# Tuning a nanobody against a PqqD family protein

The surface this nanobody covers on its target, a PqqD family protein from Pseudomonadota, has two main parts. One is a β-strand that leads through a short loop into a helix. The other is a neighbouring helical face that mixes charged, polar and nonpolar side chains.

Target sequence: MPVLQDSSVLALSEGVSYQSLGEGEGGVVLHIESGQLFTCNDTTSAFLSAIDGRRSFQELVRTLLEMFDVSEEKLRSDLIALAEQLQQEGIVTIQ

Starting nanobody: QVQLQESGGGLVQAGGSLRLSCAASRSLSIFESMNWYRQPPGMQRELVATITNDGSTNYADSVKGRFTISRDRARNTVYLQMNSLKPEDTGVYYCNAIQRFIIRVGQPGYWGQGTQVTVSS

Backbone model:
Amino acid sequence: MPVLQDSSVLALSEGVSYQSLGEGEGGVVLHIESGQLFTCNDTTSAFLSAIDGRRSFQELVRTLLEMFDVSEEKLRSDLIALAEQLQQEGIVTIQ
Amino acid sequence: QVQLQESGGGLVQAGGSLRLSCAASRSLSIFESMNWYRQPPGMQRELVATITNDGSTNYADSVKGRFTISRDRARNTVYLQMNSLKPEDTGVYYCNAIQRFIIRVGQPGYWGQGTQVTVSS
């Protein structure tokens, strides 16, 4: 499993469907082939919504800082943990 | 995927102390809360202590003032310091963690295997 770096570009994995449930309502992820469903909190929903296969992890952090009233240090720490969890679940990949 | 491993249980005389550890295989920041439960012999599992992501703690009335939950984020470990132990504290102690960011439907939390605590008279 590739190690996440600031320059890493993230994309949704093949066969993954993500659907926002609206502002402040989180989201849903589906692994189409297995049928495994996940629910997401607001942070995760914002993160997945910002992934476009072109933005680096550093750009994603910067984007979410504009949305949440939190220090860069805390947000970065949370997003590192989140991104690693999403990789483990096969929801995102490093390009 | 997430694994929780308890340690530190054993046999201790009443009035003694033990410290339980729960090592997580992932950063503690992926959890909204981490919890200690215990199951006394022949009884239902009961909540003992909680530490939330923000550091707030909560305790069952039966252990307030005697038990302290804490964590070491650098080691991905949660502790339960148990002082002034009583025979009534005997049971299997379980670590439990509740997911924060993303929840697999059908598996909202994680449990350890448990560690035995026996308090003799």

Residues are numbered sequentially along each chain, without an antibody scheme. At the start, the binder's CDR3 loop runs along the target's strand, Q36 to C40, and reaches the helical face, K74 to E89, which CDR1 also touches. All the structures and outcomes here are computed predictions, and none comes from an experiment. Each variant is made from, and compared with, the best design so far, called the reference. Substitutions are always in the binder.

1. Q: The binder's F101 rests against target D78 and L82, while its backbone hydrogen-bonds to N41 and T44. What does F101→W do?

A: Predicted affinity falls sharply. The variant cannot be placed on the target with confidence, so its contacts are unknown. The larger indole ring may simply not fit.

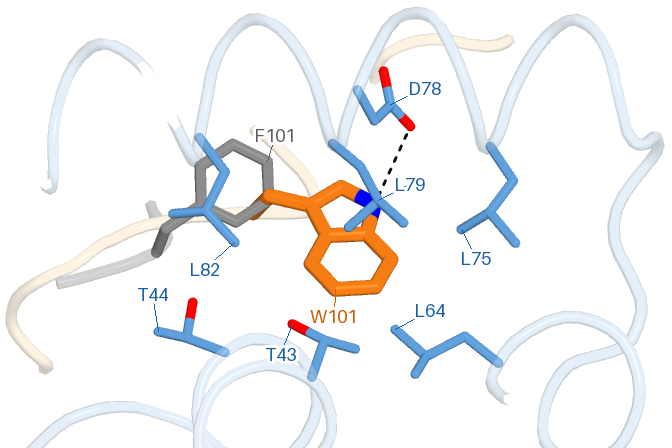
F101→W beside target T43, T44, D78 and L82, with the old side chain in gray, the new one in orange and target residues in blue. In every panel, a dashed line is a polar contact in that particular model; some don't hold up in repeat predictions, and the text doesn't count them.

2. Q: In CDR1, R26 lies against target Q88 and hydrogen-bonds to it. How does R26→K fare?

A: Predicted affinity is about the same, and the reference stays. Lysine makes less side-chain contact but keeps the hydrogen bond, which may be all that is useful here.

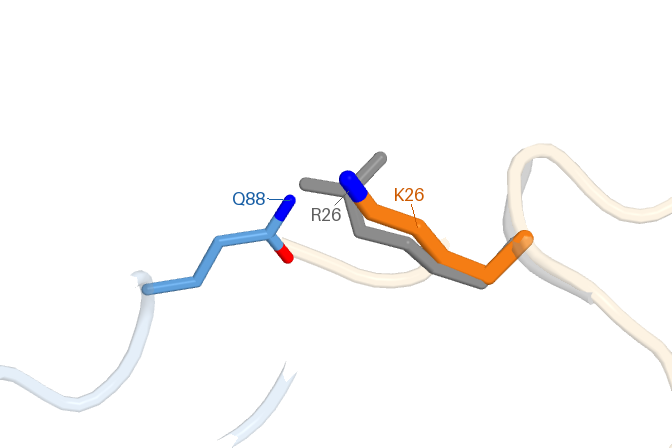
R26→K next to target Q88.

3. Q: V105 in CDR3 bonds through its backbone to target Q36 and L37, and sits against L37 and F38. What happens with V105→W?

A: The variant is predicted to bind far worse. No reliable arrangement of the complex emerges, possibly because so bulky a ring keeps the loop from lying along the strand.

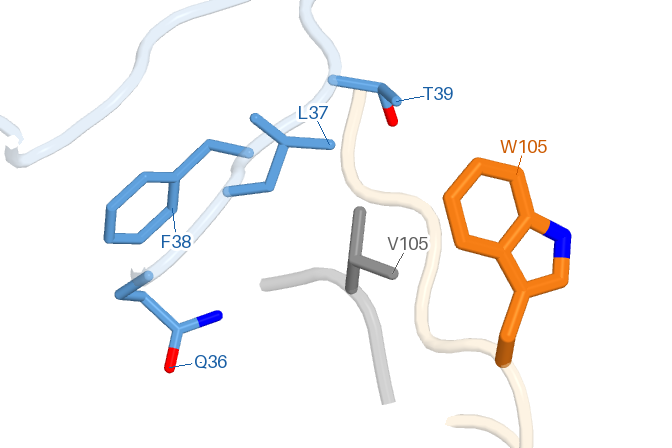
V105→W, laid onto the earlier design's pose, with target Q36, L37, F38 and T39.

4. Q: The binder's I103 makes a backbone-to-backbone hydrogen bond with target T39. What comes of I103→V?

A: Predicted affinity rises, and this variant becomes the reference. The backbone bond remains, and binder Q99 gains a hydrogen bond to target Q85. Valine keeps the β-branching that suits a strand, and its smaller size may let the loop settle differently.

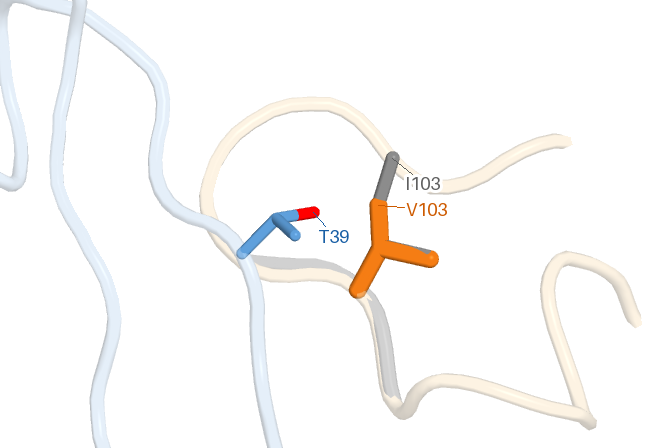
I103→V opposite target T39.

5. Q: Binder R26 bonds to target Q88, while binder N53 and Y110 only graze target K74 and E89, respectively. What is the effect of R26→K + N53→S + Y110→F?

A: This combination is predicted to bind worse and is dropped. K26 now just brushes target E84 and Q88, and neither S53 nor F110 keeps a consistent contact. Since R26→K alone was neutral, the cost probably involves the other substitutions or the combination.

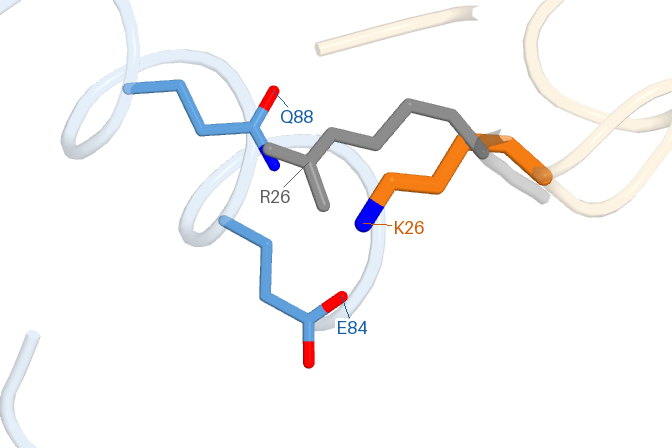
R26→K with target E84 and Q88.

6. Q: In CDR3, I98 has no lasting contact with the target, Q99 hydrogen-bonds to target Q85, and V103 pairs with the backbone of target T39. What about I98→V + Q99→P + V103→T?

A: Predicted affinity rises, and all three pass into the new reference. T103 keeps the backbone pairing, while V98 and P99 do not engage the target, so the bond to Q85 is gone. Binder I102 shifts away from target C40 and onto L86 and E89. The loop may be better seated, but no single substitution can take the credit.

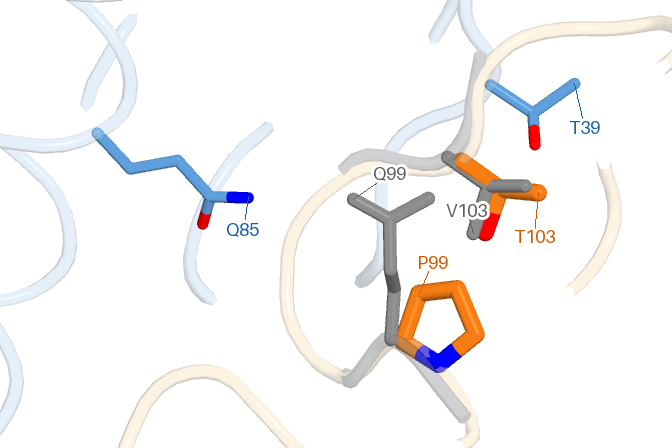
V103→T and Q99→P with target T39 and Q85.

7. Q: The binder's P99 makes no persistent contact with the target. Does P99→D matter?

A: The variant is predicted to bind better and takes over as the reference. D99 has no regular partner on the target either, so contacts do not explain the gain. An effect on the loop's shape or charge is possible.

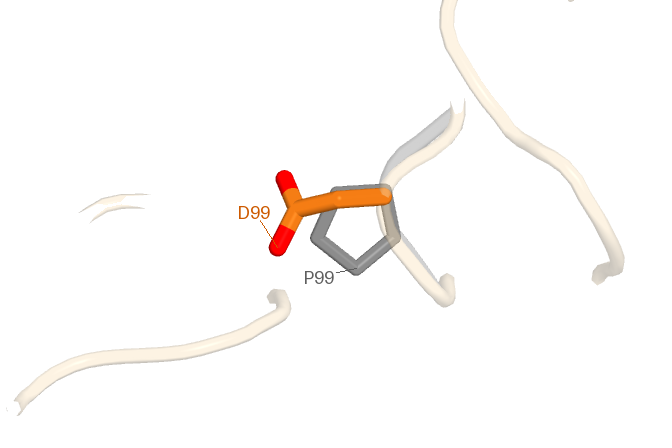
P99→D, with no target residue near enough to be drawn.

8. Q: Binder R26 bonds to target Q88. Binder R100 forms a salt bridge with target D78, near the like-charged K74, and binder I102 nestles among target F38, T44, Q85, L86 and E89. How does R26→L + R100→H + I102→T turn out?

A: Predicted affinity falls, leaving the reference in place. L26 lies against target E84, Q85 and Q88 without a hydrogen bond. H100 retains a backbone bond to target N41 but loses the salt bridge, and T102 touches only target T44. The lost charge pair and reduced nonpolar contact are both plausible causes, which this variant cannot separate.

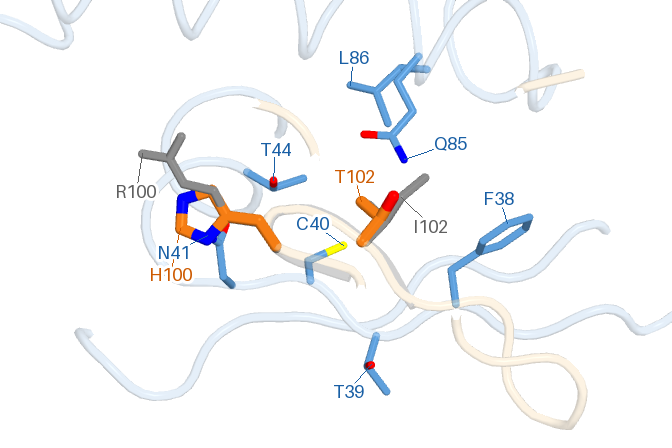
I102→T and R100→H among target F38, N41, T44, Q85 and L86.

9. Q: The ring of binder F101 sits against target D78 and L82. What follows from F101→Q?

A: There is a large drop in predicted affinity. Glutamine keeps the backbone bonds, still touches target L82 and adds a hydrogen bond to the backbone of D78. Meanwhile, binder I30 loses target Q85, and binder I102 slips from target L86 and E89 back to C40. Together with the tryptophan result, this suggests a site that prefers a nonpolar ring of phenylalanine's size.

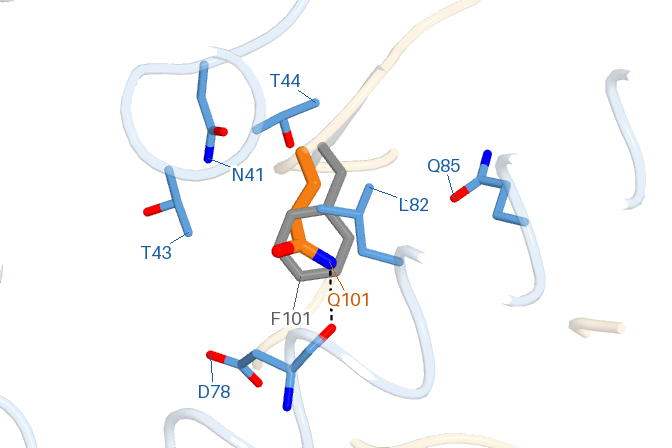
F101→Q with target N41, T44, D78 and L82.

10. Q: Binder R26 both touches and hydrogen-bonds to target Q88. Where does R26→H lead?

A: Predicted binding hardly changes, so arginine stays. Histidine reproduces both interactions, though binder I102 loses touch with target E89. As with lysine, another polar side chain seems able to serve Q88.

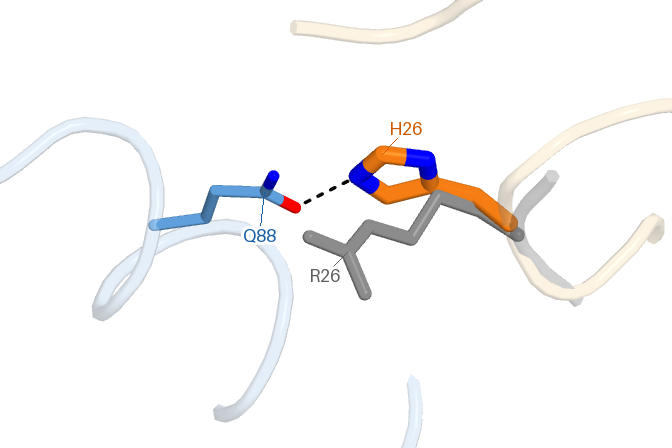
R26→H beside target Q88.

11. Q: N53 in CDR2 makes only glancing contact with target K74. What does N53→F bring?

A: Predicted affinity holds level, and the substitution is not kept. F53 merely skims target D78, and binder R100 is no longer close to target K74. The position is probably too peripheral for the ring to bury much surface.

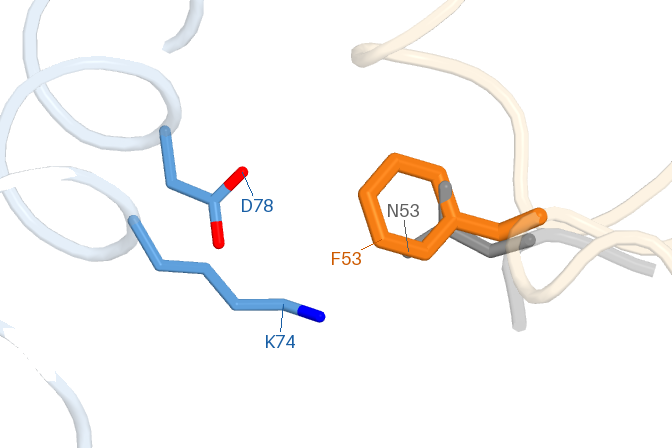
N53→F near target K74 and D78.

12. Q: The side chain of binder V105 leans on target L37 and F38. How does V105→I compare?

A: It is predicted to bind about as well, and the reference is unchanged. Isoleucine preserves the backbone bonds and the contact with target L37, trading F38 for T39. The extra carbon appears to fit without adding anything.

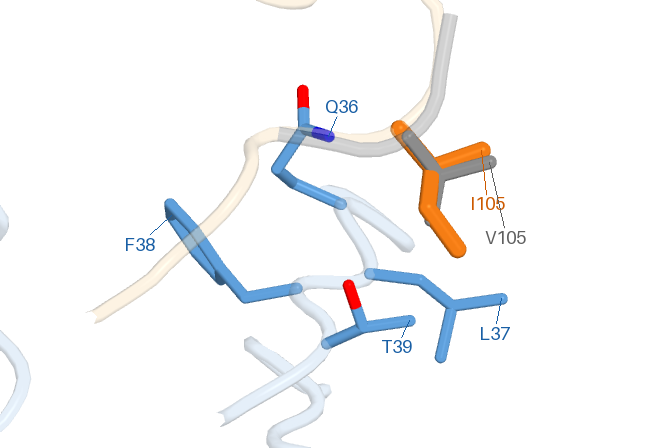
V105→I along target Q36, L37, F38 and T39.

13. Q: I30 in CDR1 lies on the target's helix at A81 and Q85. What is the result of I30→Y?

A: Predicted affinity falls steeply. Tyrosine keeps target Q85 but loses A81, which binder F101 now touches. Alanine lets a neighbour come close to the helix, and compact isoleucine probably uses that space better than a long aromatic side chain.

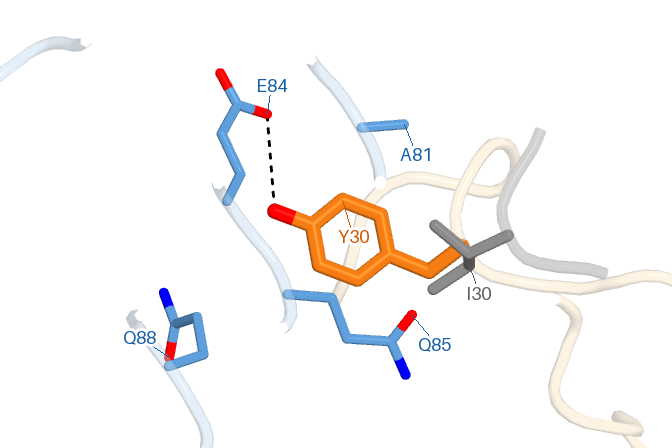
I30→Y against target A81, E84, Q85 and Q88.

14. Q: Binder V105 pairs with the target's strand and offers a nonpolar side chain to L37 and F38. What if it becomes charged, with V105→E?

A: Little changes in predicted affinity, and valine is retained. Glutamate keeps the backbone bonds and touches target L37, though not F38, while binder I102 loses target E89. With valine, isoleucine and glutamate all tolerated, backbone pairing seems to matter most here, provided the side chain is not as bulky as tryptophan.

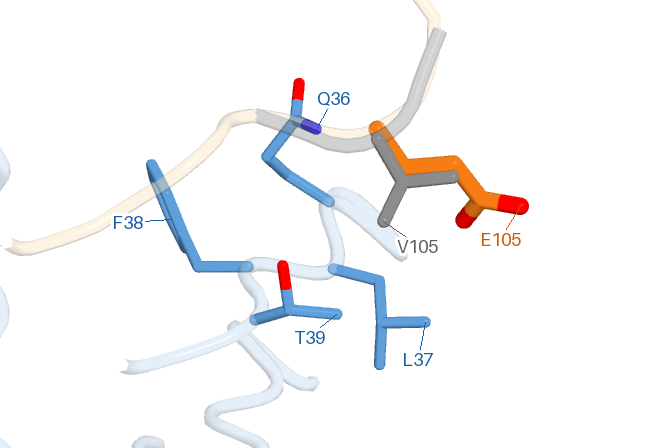
V105→E beside target Q36, L37, F38 and T39.

15. Q: Binder R104 stretches across target Q36 and F38, hydrogen-bonds to Q36 and forms a salt bridge with E89. What does R104→K change?

A: The two designs are predicted to bind about equally, so the reference stands. Lysine gives up the hydrogen bond but keeps the other contacts. A positive charge on a long, flexible stem is probably the useful feature.

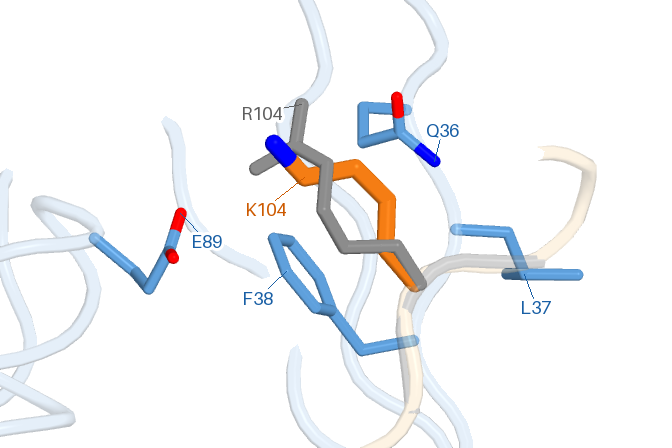
R104→K with target Q36, F38 and E89.

16. Q: S29 in CDR1 is only just within reach of target S77, D78 and A81. How does S29→R do?

A: Predicted affinity rises, making this the reference. Arginine lies against target S77 and forms a salt bridge with D78, which also pairs with binder R100. The longer, positive side chain likely helps by spanning a gap that serine could not.

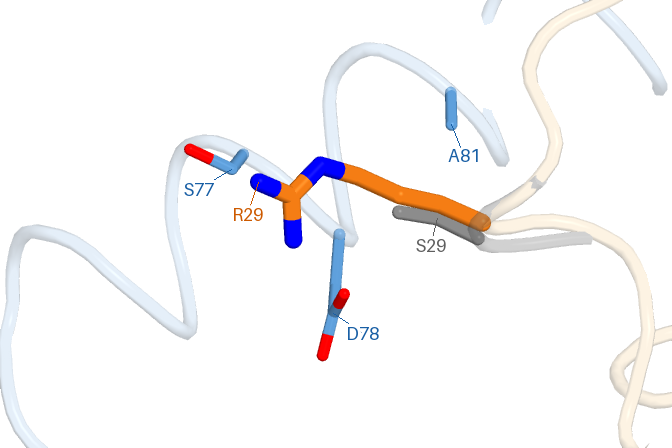
S29→R facing target S77, D78 and A81.

17. Q: Binder R29 and R104 form salt bridges with target D78 and E89, respectively, and binder Y110 lightly contacts target Q85 and E89. What happens with R29→Y + R104→W + Y110→L?

A: The variant is predicted to bind much worse and is set aside. Both salt bridges vanish: Y29 only grazes target A81, while W104 still covers target Q36 and F38. L110 has no stable contact, binder I102 loses target E89, and binder V105 loses its backbone bond to target Q36. Removing the charge pairs is a likely cause, though the blame cannot be divided among the substitutions.

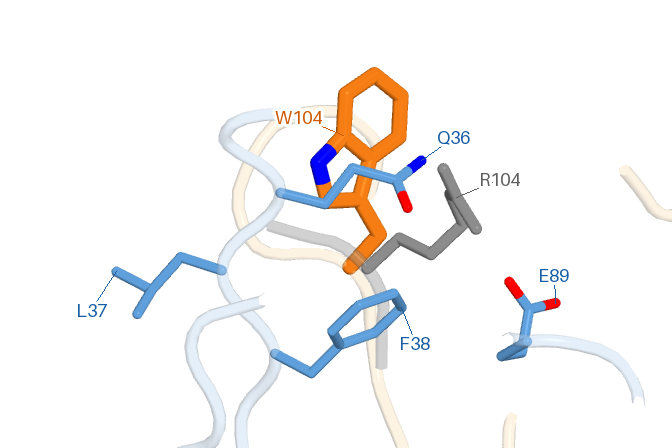
R104→W with target Q36, L37, F38 and E89.

The best design overall is variant 16, which differs from the start by S29→R + I98→V + Q99→D + I103→T. It is predicted to bind far better than the starting nanobody, and its interface is modelled with confidence.

Final nanobody: QVQLQESGGGLVQAGGSLRLSCAASRSLRIFESMNWYRQPPGMQRELVATITNDGSTNYADSVKGRFTISRDRARNTVYLQMNSLKPEDTGVYYCNAVDRFITRVGQPGYWGQGTQVTVSS

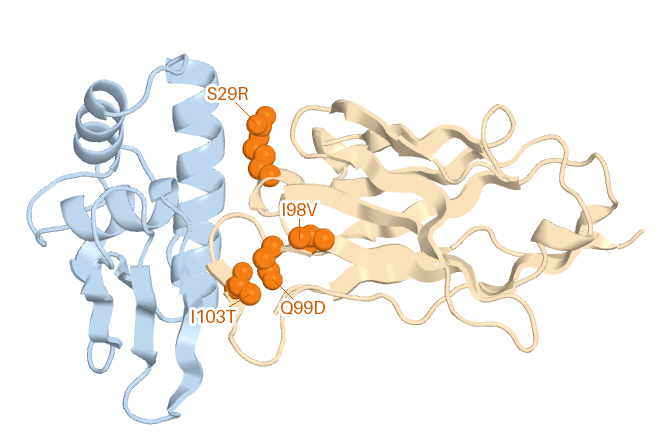
The whole final complex, with the target in pale blue, the binder in pale orange and the side chains that differ from the start as orange spheres.

So what does this target want from a binder? The predictions favor a CDR3 whose backbone pairs with target L37, T39 and N41 through binder positions 105, 103 and 101. They favor phenylalanine at 101 against target D78 and L82, and compact isoleucine at 30 over target A81. Isoleucine at 102 bridges the target's strand and helix and looks worth keeping, although it was only changed alongside other residues.

Around that core, the predictions favor positive side chains facing the target's acids: arginine at binder positions 29 and 100 for D78, and arginine or lysine at 104 for E89. The evidence is most direct at 29. A small β-branched residue suits binder position 103, and aspartate is preferred over proline at 99 for reasons the contacts do not reveal.

Binder positions 26, 53 and 105 accept some variation with little predicted gain or loss. The changes to avoid, by these predictions, are tryptophan at 101 or 105, glutamine at 101, tyrosine at 30, and combinations that strip away salt bridges to target D78 or E89.